A binder at this site had to satisfy three kinds of chemistry at once: exposed backbone along a loop, a hydrophobic patch of prolines, valines and leucines, and a scattering of acidic and basic side chains. The target was a DUF5753 domain-containing protein from Klenkia, and the binder was a nanobody. All structures and binding effects were predicted by computation, and none was measured.

Target sequence: MTAPLPAHEVHREHLAEVVPLPVRSTPVVPLALAAELTSVSDKLLWVEYLTLGGTADLERFRAHLQQPDPAAAEHEVVLEALEAVLADEDVPVRVR

Starting nanobody: QVQLVESGGGLVQAGGSLRLSCTASGYTVSTAINAWYRQAPGKERELVAAIFTNGSTNYADSVKGRFTISRDNTKNTVSLQMDSLKPEDTAVYYCNAYVFDSSGEDGEQFWGQGTQVTVSS

A model of the two together, with the target as the first chain:
């Protein structure tokens, strides 16, 4: 039995204390800002987007980064890709 | 009302160092995303360095290992230490903040007036 993991959820409360936002939620940044803040190239973002189930080619992906369309089919997967790479950079944000 | 005031720019020879400082008022620097951007003549403004609410940092490839962003929560300042300066670092440097509202789900971007950095060969 590996019960330590539920106790480690209590440890994650301490990690939340180390990320001190005055509001109790994960910060949400707009897509354009998120794309500026990441250090990975748009090509590597596109690879992550494909890994998450995206179907746009690189040129369409780049166009979406430049002019986001929230109604486009690729939009939500683009947001998820940005969130994933930023989390890997130790920048845990939501993207909208 | 949020205000950002840069200082520390100037003329320096290649290989030299400068430290830029940005004094923030109207928000606490640790609660925002603070950044330095720069714009050289005839070029688009570009991110140089950012420091996130959790203290993590990101840098443009062109400045990695030479520039260091930091913040001082007591003085409410954000700084950019620039070492091993090159002529291509010549630009107007802008302090920037993305300041969240109380929900953390939205925010607003604010800019300083800019400070000139000139690196001579």
């Amino acid at each position: 039995m590996t019960a330590p993991l539920p106790a480690h959820e209590v440890h994650r409360e301490h990690l939340a204390e180390v990320v001190p936002l005055p509001v109790r939620s994960t910060p949400v940044v707009p897509l354009a800002l998120a794309a500026e803040l990441t250090s990975v190239s748009d090509k590597l973002l596109w690879v992550e987007y494909l890994t998450l189930g995206g179907t746009a080619d690189l040129e369409r992906f780049r166009a979406h980064l430049q002019q986001p369309d929230p109604a486009a089919a690729e939009h939500e997967v683009v947001l998820e890709a940005l969130e994933a790479v930023l989390a890997d950079e130790d920048v845990p944000v939501r993207v909208r | 009302q949020v205000q950002l005031v840069e200082s520390g720019g100037g003329l320096v020879q290649a290989g030299g160092s400068l430290r830029l400082s940005c004094t923030a008022s109207g928000y606490t620097v640790s609660t925002a995303i603070n950044a330095w951007y720069r714009q050289a003549p005839g070029k688009e403004r570009e991110l140089v360095a950012a420091i996130f609410t959790n203290g993590s940092t990101n840098y443009a490839d062109s400045v990695k290992g030479r520039f260091t962003i930091s913040r001082d929560n007591t003085k409410n300042t954000v700084s950019l230490q620039m070492d091993s300066l090159k002529p291509e670092d010549t630009a107007v440097y802008y302090c920037n903040a993305y300041v969240f509202d109380s929900s953390g789900e939205d925010g607003e971007q604010f800019w300083g007036q800019g400070t000139q950095v000139t690196v001579s060969s």

Numbering ran sequentially along each chain, without an antibody scheme. The binder's CDR3 initially lay along target residues Ser25 to Leu33 and reached Arg96, while CDR2 met the target's Leu37, Ser39, Asp90 and Val91. Each step modified the parent sequence, meaning the best design so far.

The first step replaced asparagine 54 with aspartate, and predicted engagement with the target faded sharply. In CDR2, Asn54 had hydrogen-bonded to the backbone of target Asp90, whereas the variant could not be placed reliably. Losing a hydrogen-bond donor and bringing two acids together may both have hurt.

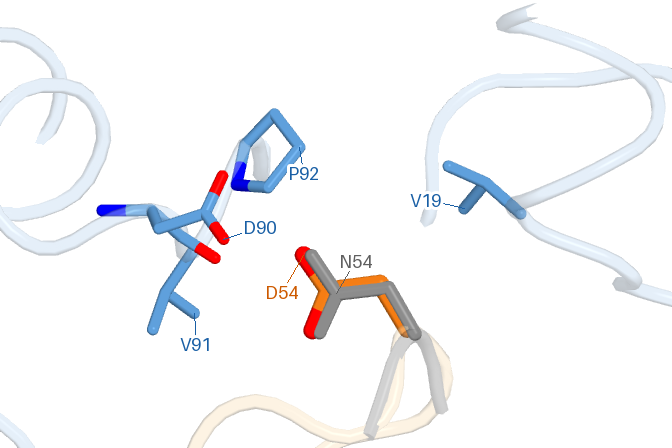
Asparagine 54 to aspartate, overlaid on the earlier pose, with the old side chain gray, the new one orange and target Val19, Asp90, Val91 and Pro92 blue. The close-ups each come from a single predicted structure, whose polar contacts are dashed; the text goes by what most predictions agree on, which may be fewer bonds.

According to the prediction, the threonine 31 to phenylalanine variant bound about as well as the parent sequence. In CDR1, Thr31 had lacked a steady contact. The ring reached target Pro20, the binder shifted, and its Arg45 formed a salt bridge with target Glu36. These additions brought no evident advantage, and the replacement was dropped.

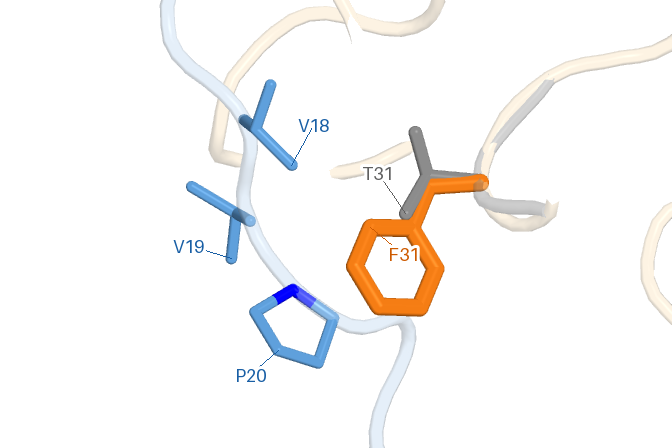
Threonine 31 to phenylalanine near target Val18, Val19 and Pro20, with the old binder overlaid on the new pose.

The computed verdict on glycine 104 to isoleucine plus glutamate 105 to tryptophan was greatly reduced binding. Both CDR3 residues had met target Val28, Gly104 through a backbone hydrogen bond and Glu105 through packing. No dependable pose emerged, and neither replacement could be blamed individually.

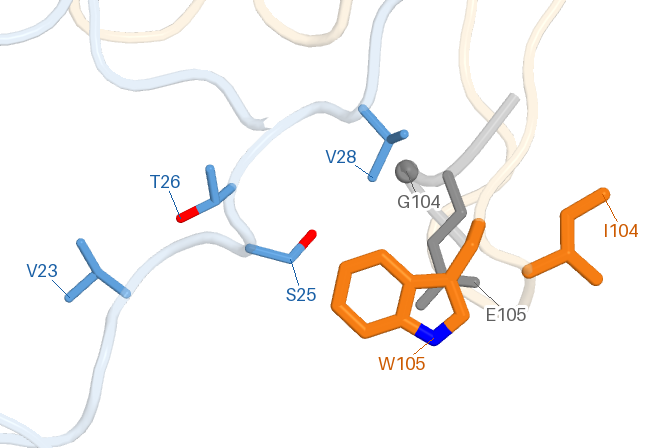
Glycine 104 to isoleucine and glutamate 105 to tryptophan, with target Val23, Ser25, Thr26 and Val28.

The next step changed glutamate 105 to aspartate, and the modelled hold became far looser. The charge was conserved, yet the binder had no convincing placement. The shorter side chain may have lacked the reach to rest against target Val28.

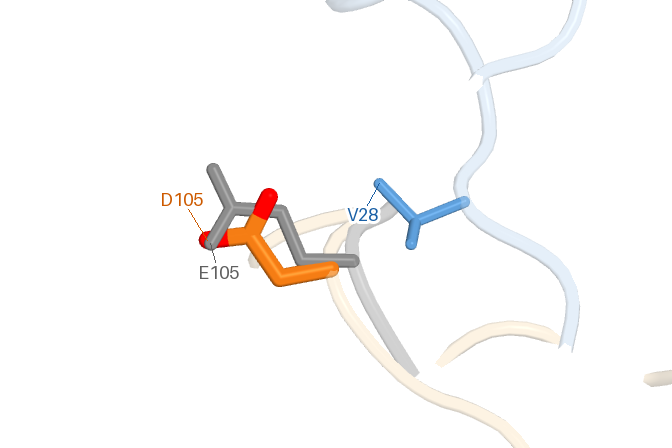
Glutamate 105 to aspartate beside target Val28.

The glycine 104 to tyrosine variant outperformed the parent sequence in predicted binding. Tyr104 preserved the backbone hydrogen bond with target Val28 and added packing against Pro27. Aromatic faces pair well with proline rings, which plausibly explained the gain. This variant became the parent sequence.

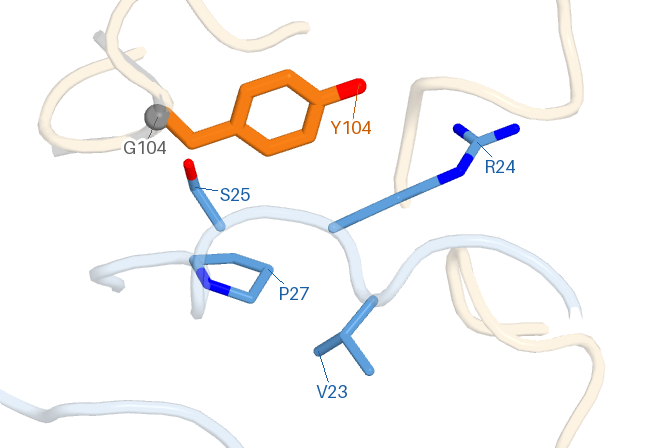
Glycine 104 to tyrosine, with target Val23, Arg24, Ser25 and Pro27.

With tyrosine 98 to phenylalanine, the modelled association seemed to deteriorate. Either CDR3 ring lay against target Pro30 and Leu33. Elsewhere, binder Tyr104 gained contact with target Arg24, while binder Ser56 lost a hydrogen bond to target Asp90. The local contacts did not explain why the hydroxyl mattered.

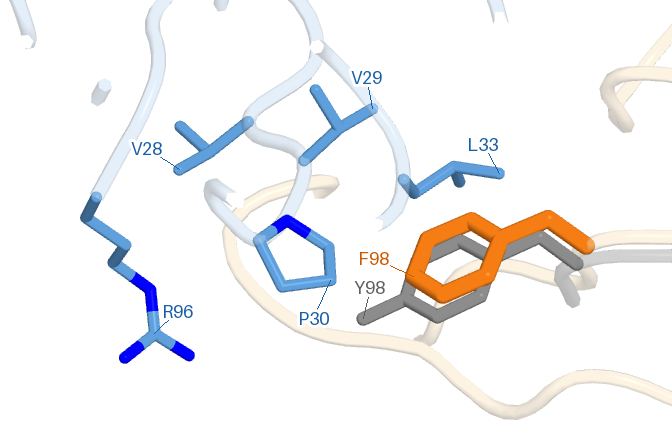
Tyrosine 98 to phenylalanine, with target Val28, Val29, Pro30, Leu33 and Arg96.

Changing serine 30 to arginine weakened predicted engagement. Neither side chain at this CDR1 position touched the target consistently, so the cause remained unclear.

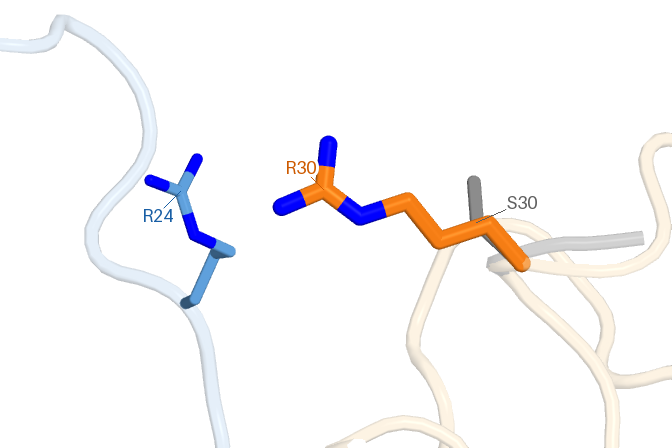
Serine 30 to arginine, with target Arg24.

The aspartate 106 to asparagine variant was predicted to bind better than the parent sequence and was carried forward. This CDR3 residue traded a salt bridge with target Arg96 for a neutral hydrogen bond. An amide might have cost less to withdraw from water while still satisfying the arginine.

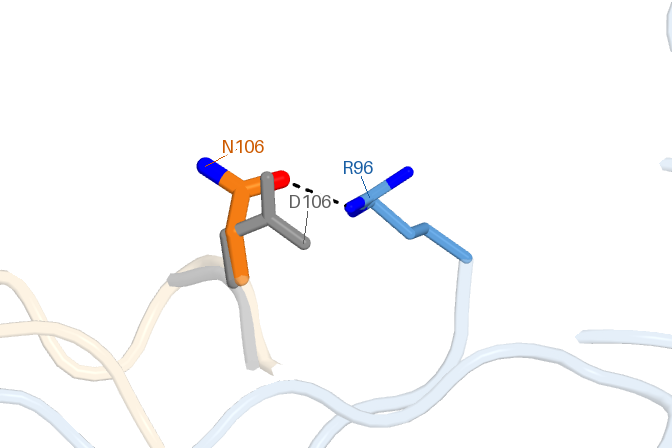
Aspartate 106 to asparagine beside target Arg96.

For phenylalanine 52 to isoleucine, the computed verdict was reduced binding. The CDR2 ring had spanned target Leu37 and Val91, but isoleucine reached only Val91. Binder Asn54 also lost its bond to the backbone of target Asp90, suggesting that the smaller residue supported the loop less well.

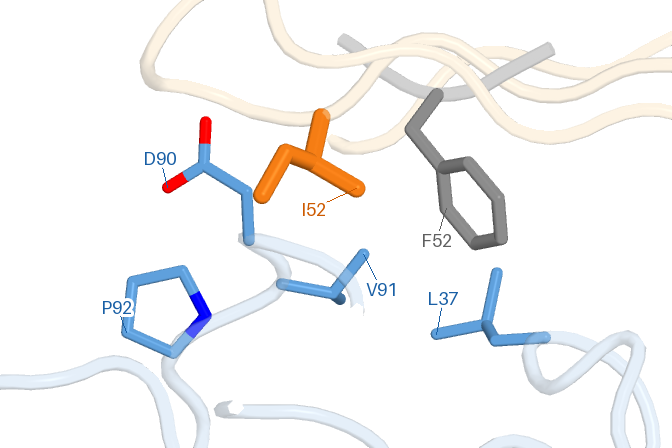
Phenylalanine 52 to isoleucine, with target Leu37, Asp90, Val91 and Pro92.

Another step combined phenylalanine 52 to isoleucine with asparagine 58 to lysine, and the predicted hold tightened. In CDR2, Asn58 had bonded to the backbone of target Leu37. Lys58 instead hydrogen-bonded to target Ser39, formed a salt bridge with Glu89 and lay against Val91. Binder Ile52 now reached both Leu37 and Val91 on the target. Framework Leu47 gained contact with target Glu36, although binder Ile33 lost target Leu37.

Because isoleucine alone had been unfavorable, lysine apparently more than compensated for it, though lysine was never tried alone. Both replacements entered the parent sequence.

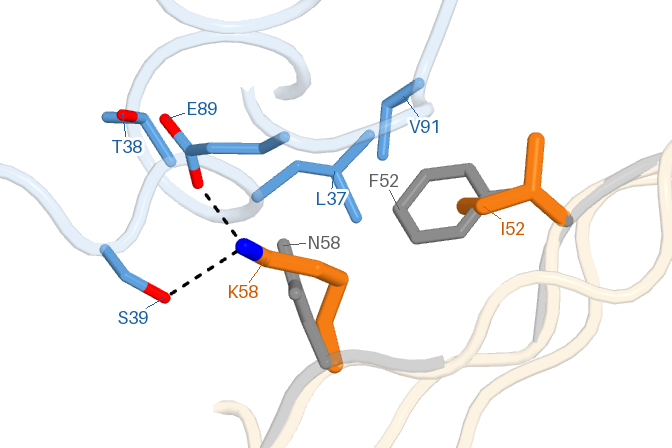
Phenylalanine 52 to isoleucine and asparagine 58 to lysine near target Leu37, Ser39, Glu89 and Val91, with the old binder overlaid on the new pose.

Predicted binding of the serine 103 to glycine variant roughly paralleled that of the parent sequence. A hydrogen bond from the CDR3 backbone to target Ser25 gave way to a glancing contact. The pose moved and framework Leu47 met target Leu37, perhaps offsetting the loss. Serine was retained.

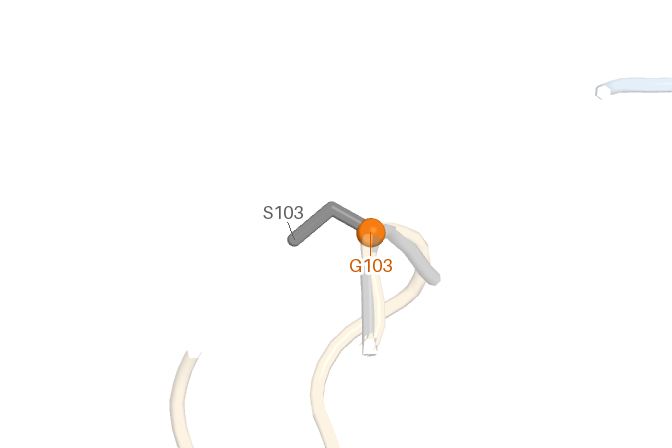
Serine 103 to glycine, with no target residue near enough to draw.

With threonine 53 to glutamate, the computed association deteriorated markedly. In CDR2, Thr53 had only grazed target Pro27, and glutamate merely brushed Pro27 and Arg24. A charge without a firm partner may have been costly, but such faint contacts settled little.

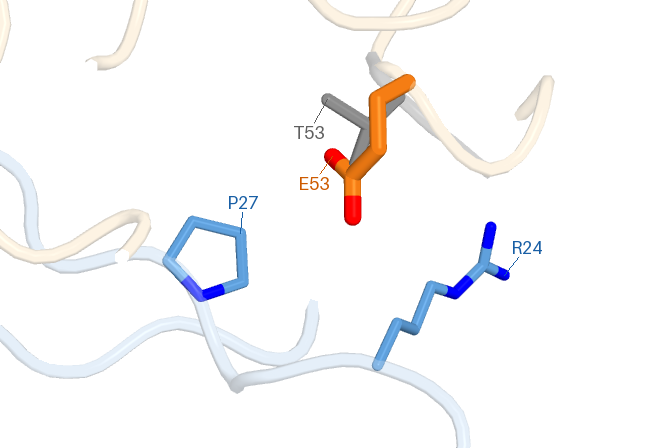
Threonine 53 to glutamate near target Arg24 and Pro27.

After threonine 53 to asparagine together with tyrosine 104 to arginine, expected engagement fell steeply. Binder Asn53, like threonine, scarcely met target Pro27. Binder Tyr104 had hydrogen-bonded to target Arg24 and covered Ser25 and Pro27. Arginine kept the backbone bond with target Val28 but lost that packing and lay against the positively charged Arg24. Repulsion was a plausible cause, although the two replacements were not separated.

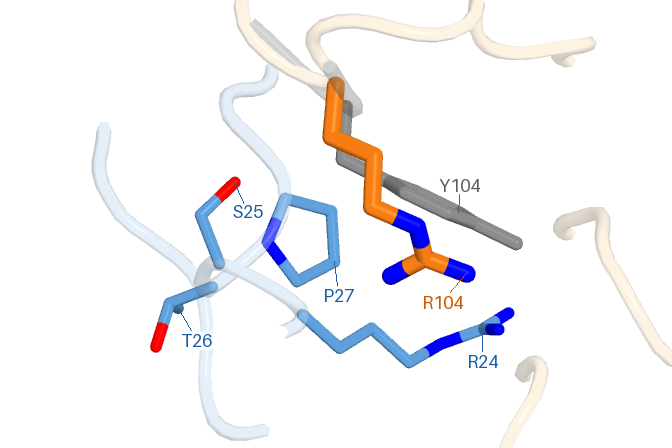
Tyrosine 104 to arginine, with target Arg24, Ser25, Thr26 and Pro27.

Asparagine 54 to aspartate, repeated on the updated parent sequence, gave a variant predicted to bind far worse. The bond to the backbone of target Asp90 disappeared, leaving only a light touch on Pro92, and binder Ser56 also lost a bond to Asp90. This again suggested that the position needed a neutral donor.

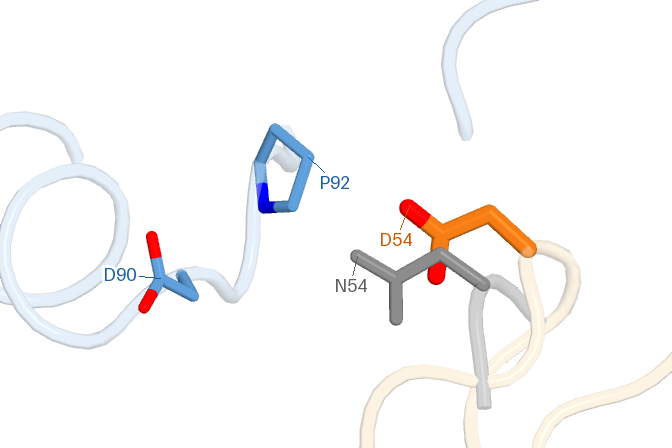
Asparagine 54 to aspartate near target Asp90 and Pro92.

The modelled verdict on tyrosine 104 to phenylalanine was essentially unchanged binding. The hydrogen bond to target Arg24 was lost, while packing against Ser25 and Pro27 and the backbone bond with Val28 survived. The ring therefore appeared to matter more than its hydroxyl. Tyrosine stayed.

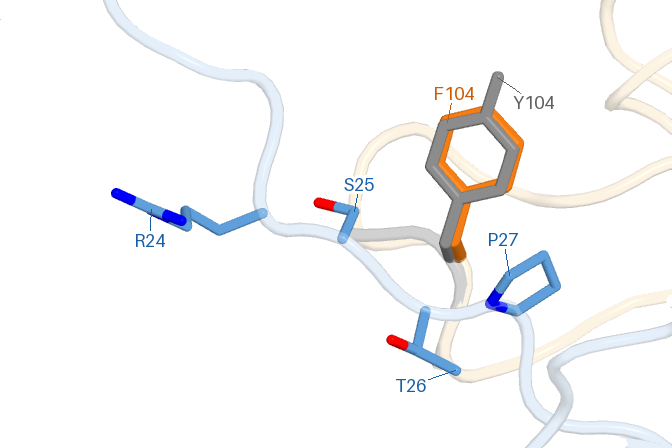
Tyrosine 104 to phenylalanine, with target Arg24, Ser25, Thr26 and Pro27.

Changing phenylalanine 100 to valine loosened the predicted hold. The CDR3 ring had rested on target Pro27 and Val29, whereas valine only skimmed Pro27 and Val28, probably for lack of reach. Binder Glu105 also lost contact with target Val28. New contacts from binder Tyr98 to target Val28 and Val29, and from binder Tyr104 to target Thr26, apparently did not compensate.

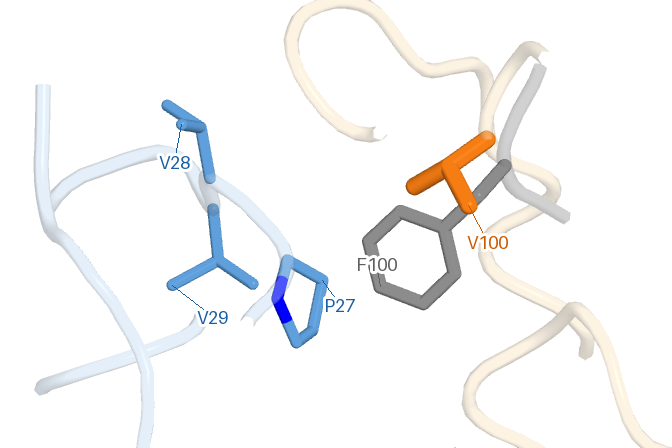
Phenylalanine 100 to valine, with target Pro27, Val28 and Val29.

The tyrosine 98 to isoleucine variant greatly underperformed the parent sequence in predicted binding. Tyrosine had covered target Pro30 and Leu33, and without it no trustworthy pose was found. Given the earlier phenylalanine result, hydrophobicity alone seemed insufficient here.

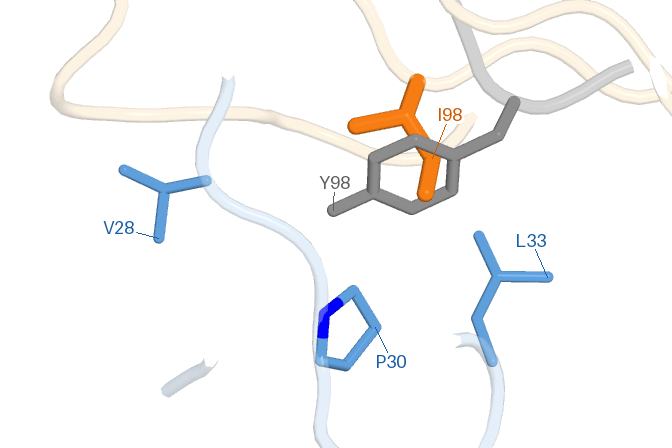
Tyrosine 98 to isoleucine, with target Val28, Pro30 and Leu33.

The best design carried phenylalanine 52 to isoleucine, asparagine 58 to lysine, glycine 104 to tyrosine and aspartate 106 to asparagine. It was predicted to bind far better than the starting nanobody, with a confidently modelled interface.

Final nanobody: QVQLVESGGGLVQAGGSLRLSCTASGYTVSTAINAWYRQAPGKERELVAAIITNGSTKYADSVKGRFTISRDNTKNTVSLQMDSLKPEDTAVYYCNAYVFDSSYENGEQFWGQGTQVTVSS

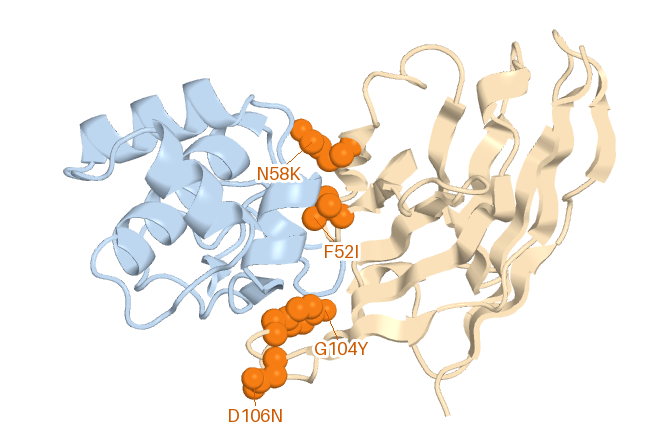
The whole final complex, with the target pale blue, the binder pale orange and side chains that differed from the start as orange spheres.

Overall, the predictions favored an aromatic CDR3 over the target's Pro27 to Leu33 stretch: tyrosine at 98, phenylalanine at 100, and either ring at 104, whose backbone paired with target Val28. They preferred glutamate to aspartate at binder position 105, and neutral asparagine at 106 facing target Arg96. In CDR2, they favored Asn54 bonding to target Asp90 alongside Ser56, a hydrophobic residue at 52 spanning target Leu37 and Val91, and Lys58 reaching target Glu89, with Ile52 succeeding only beside that lysine. Framework Tyr37 and Leu47 met target Glu36 but were never varied. The predictions argued against acids at binder positions 53 and 54, branched aliphatic residues at 98 and 100, arginine at 30 and, less certainly, a positive charge at 104 beside target Arg24.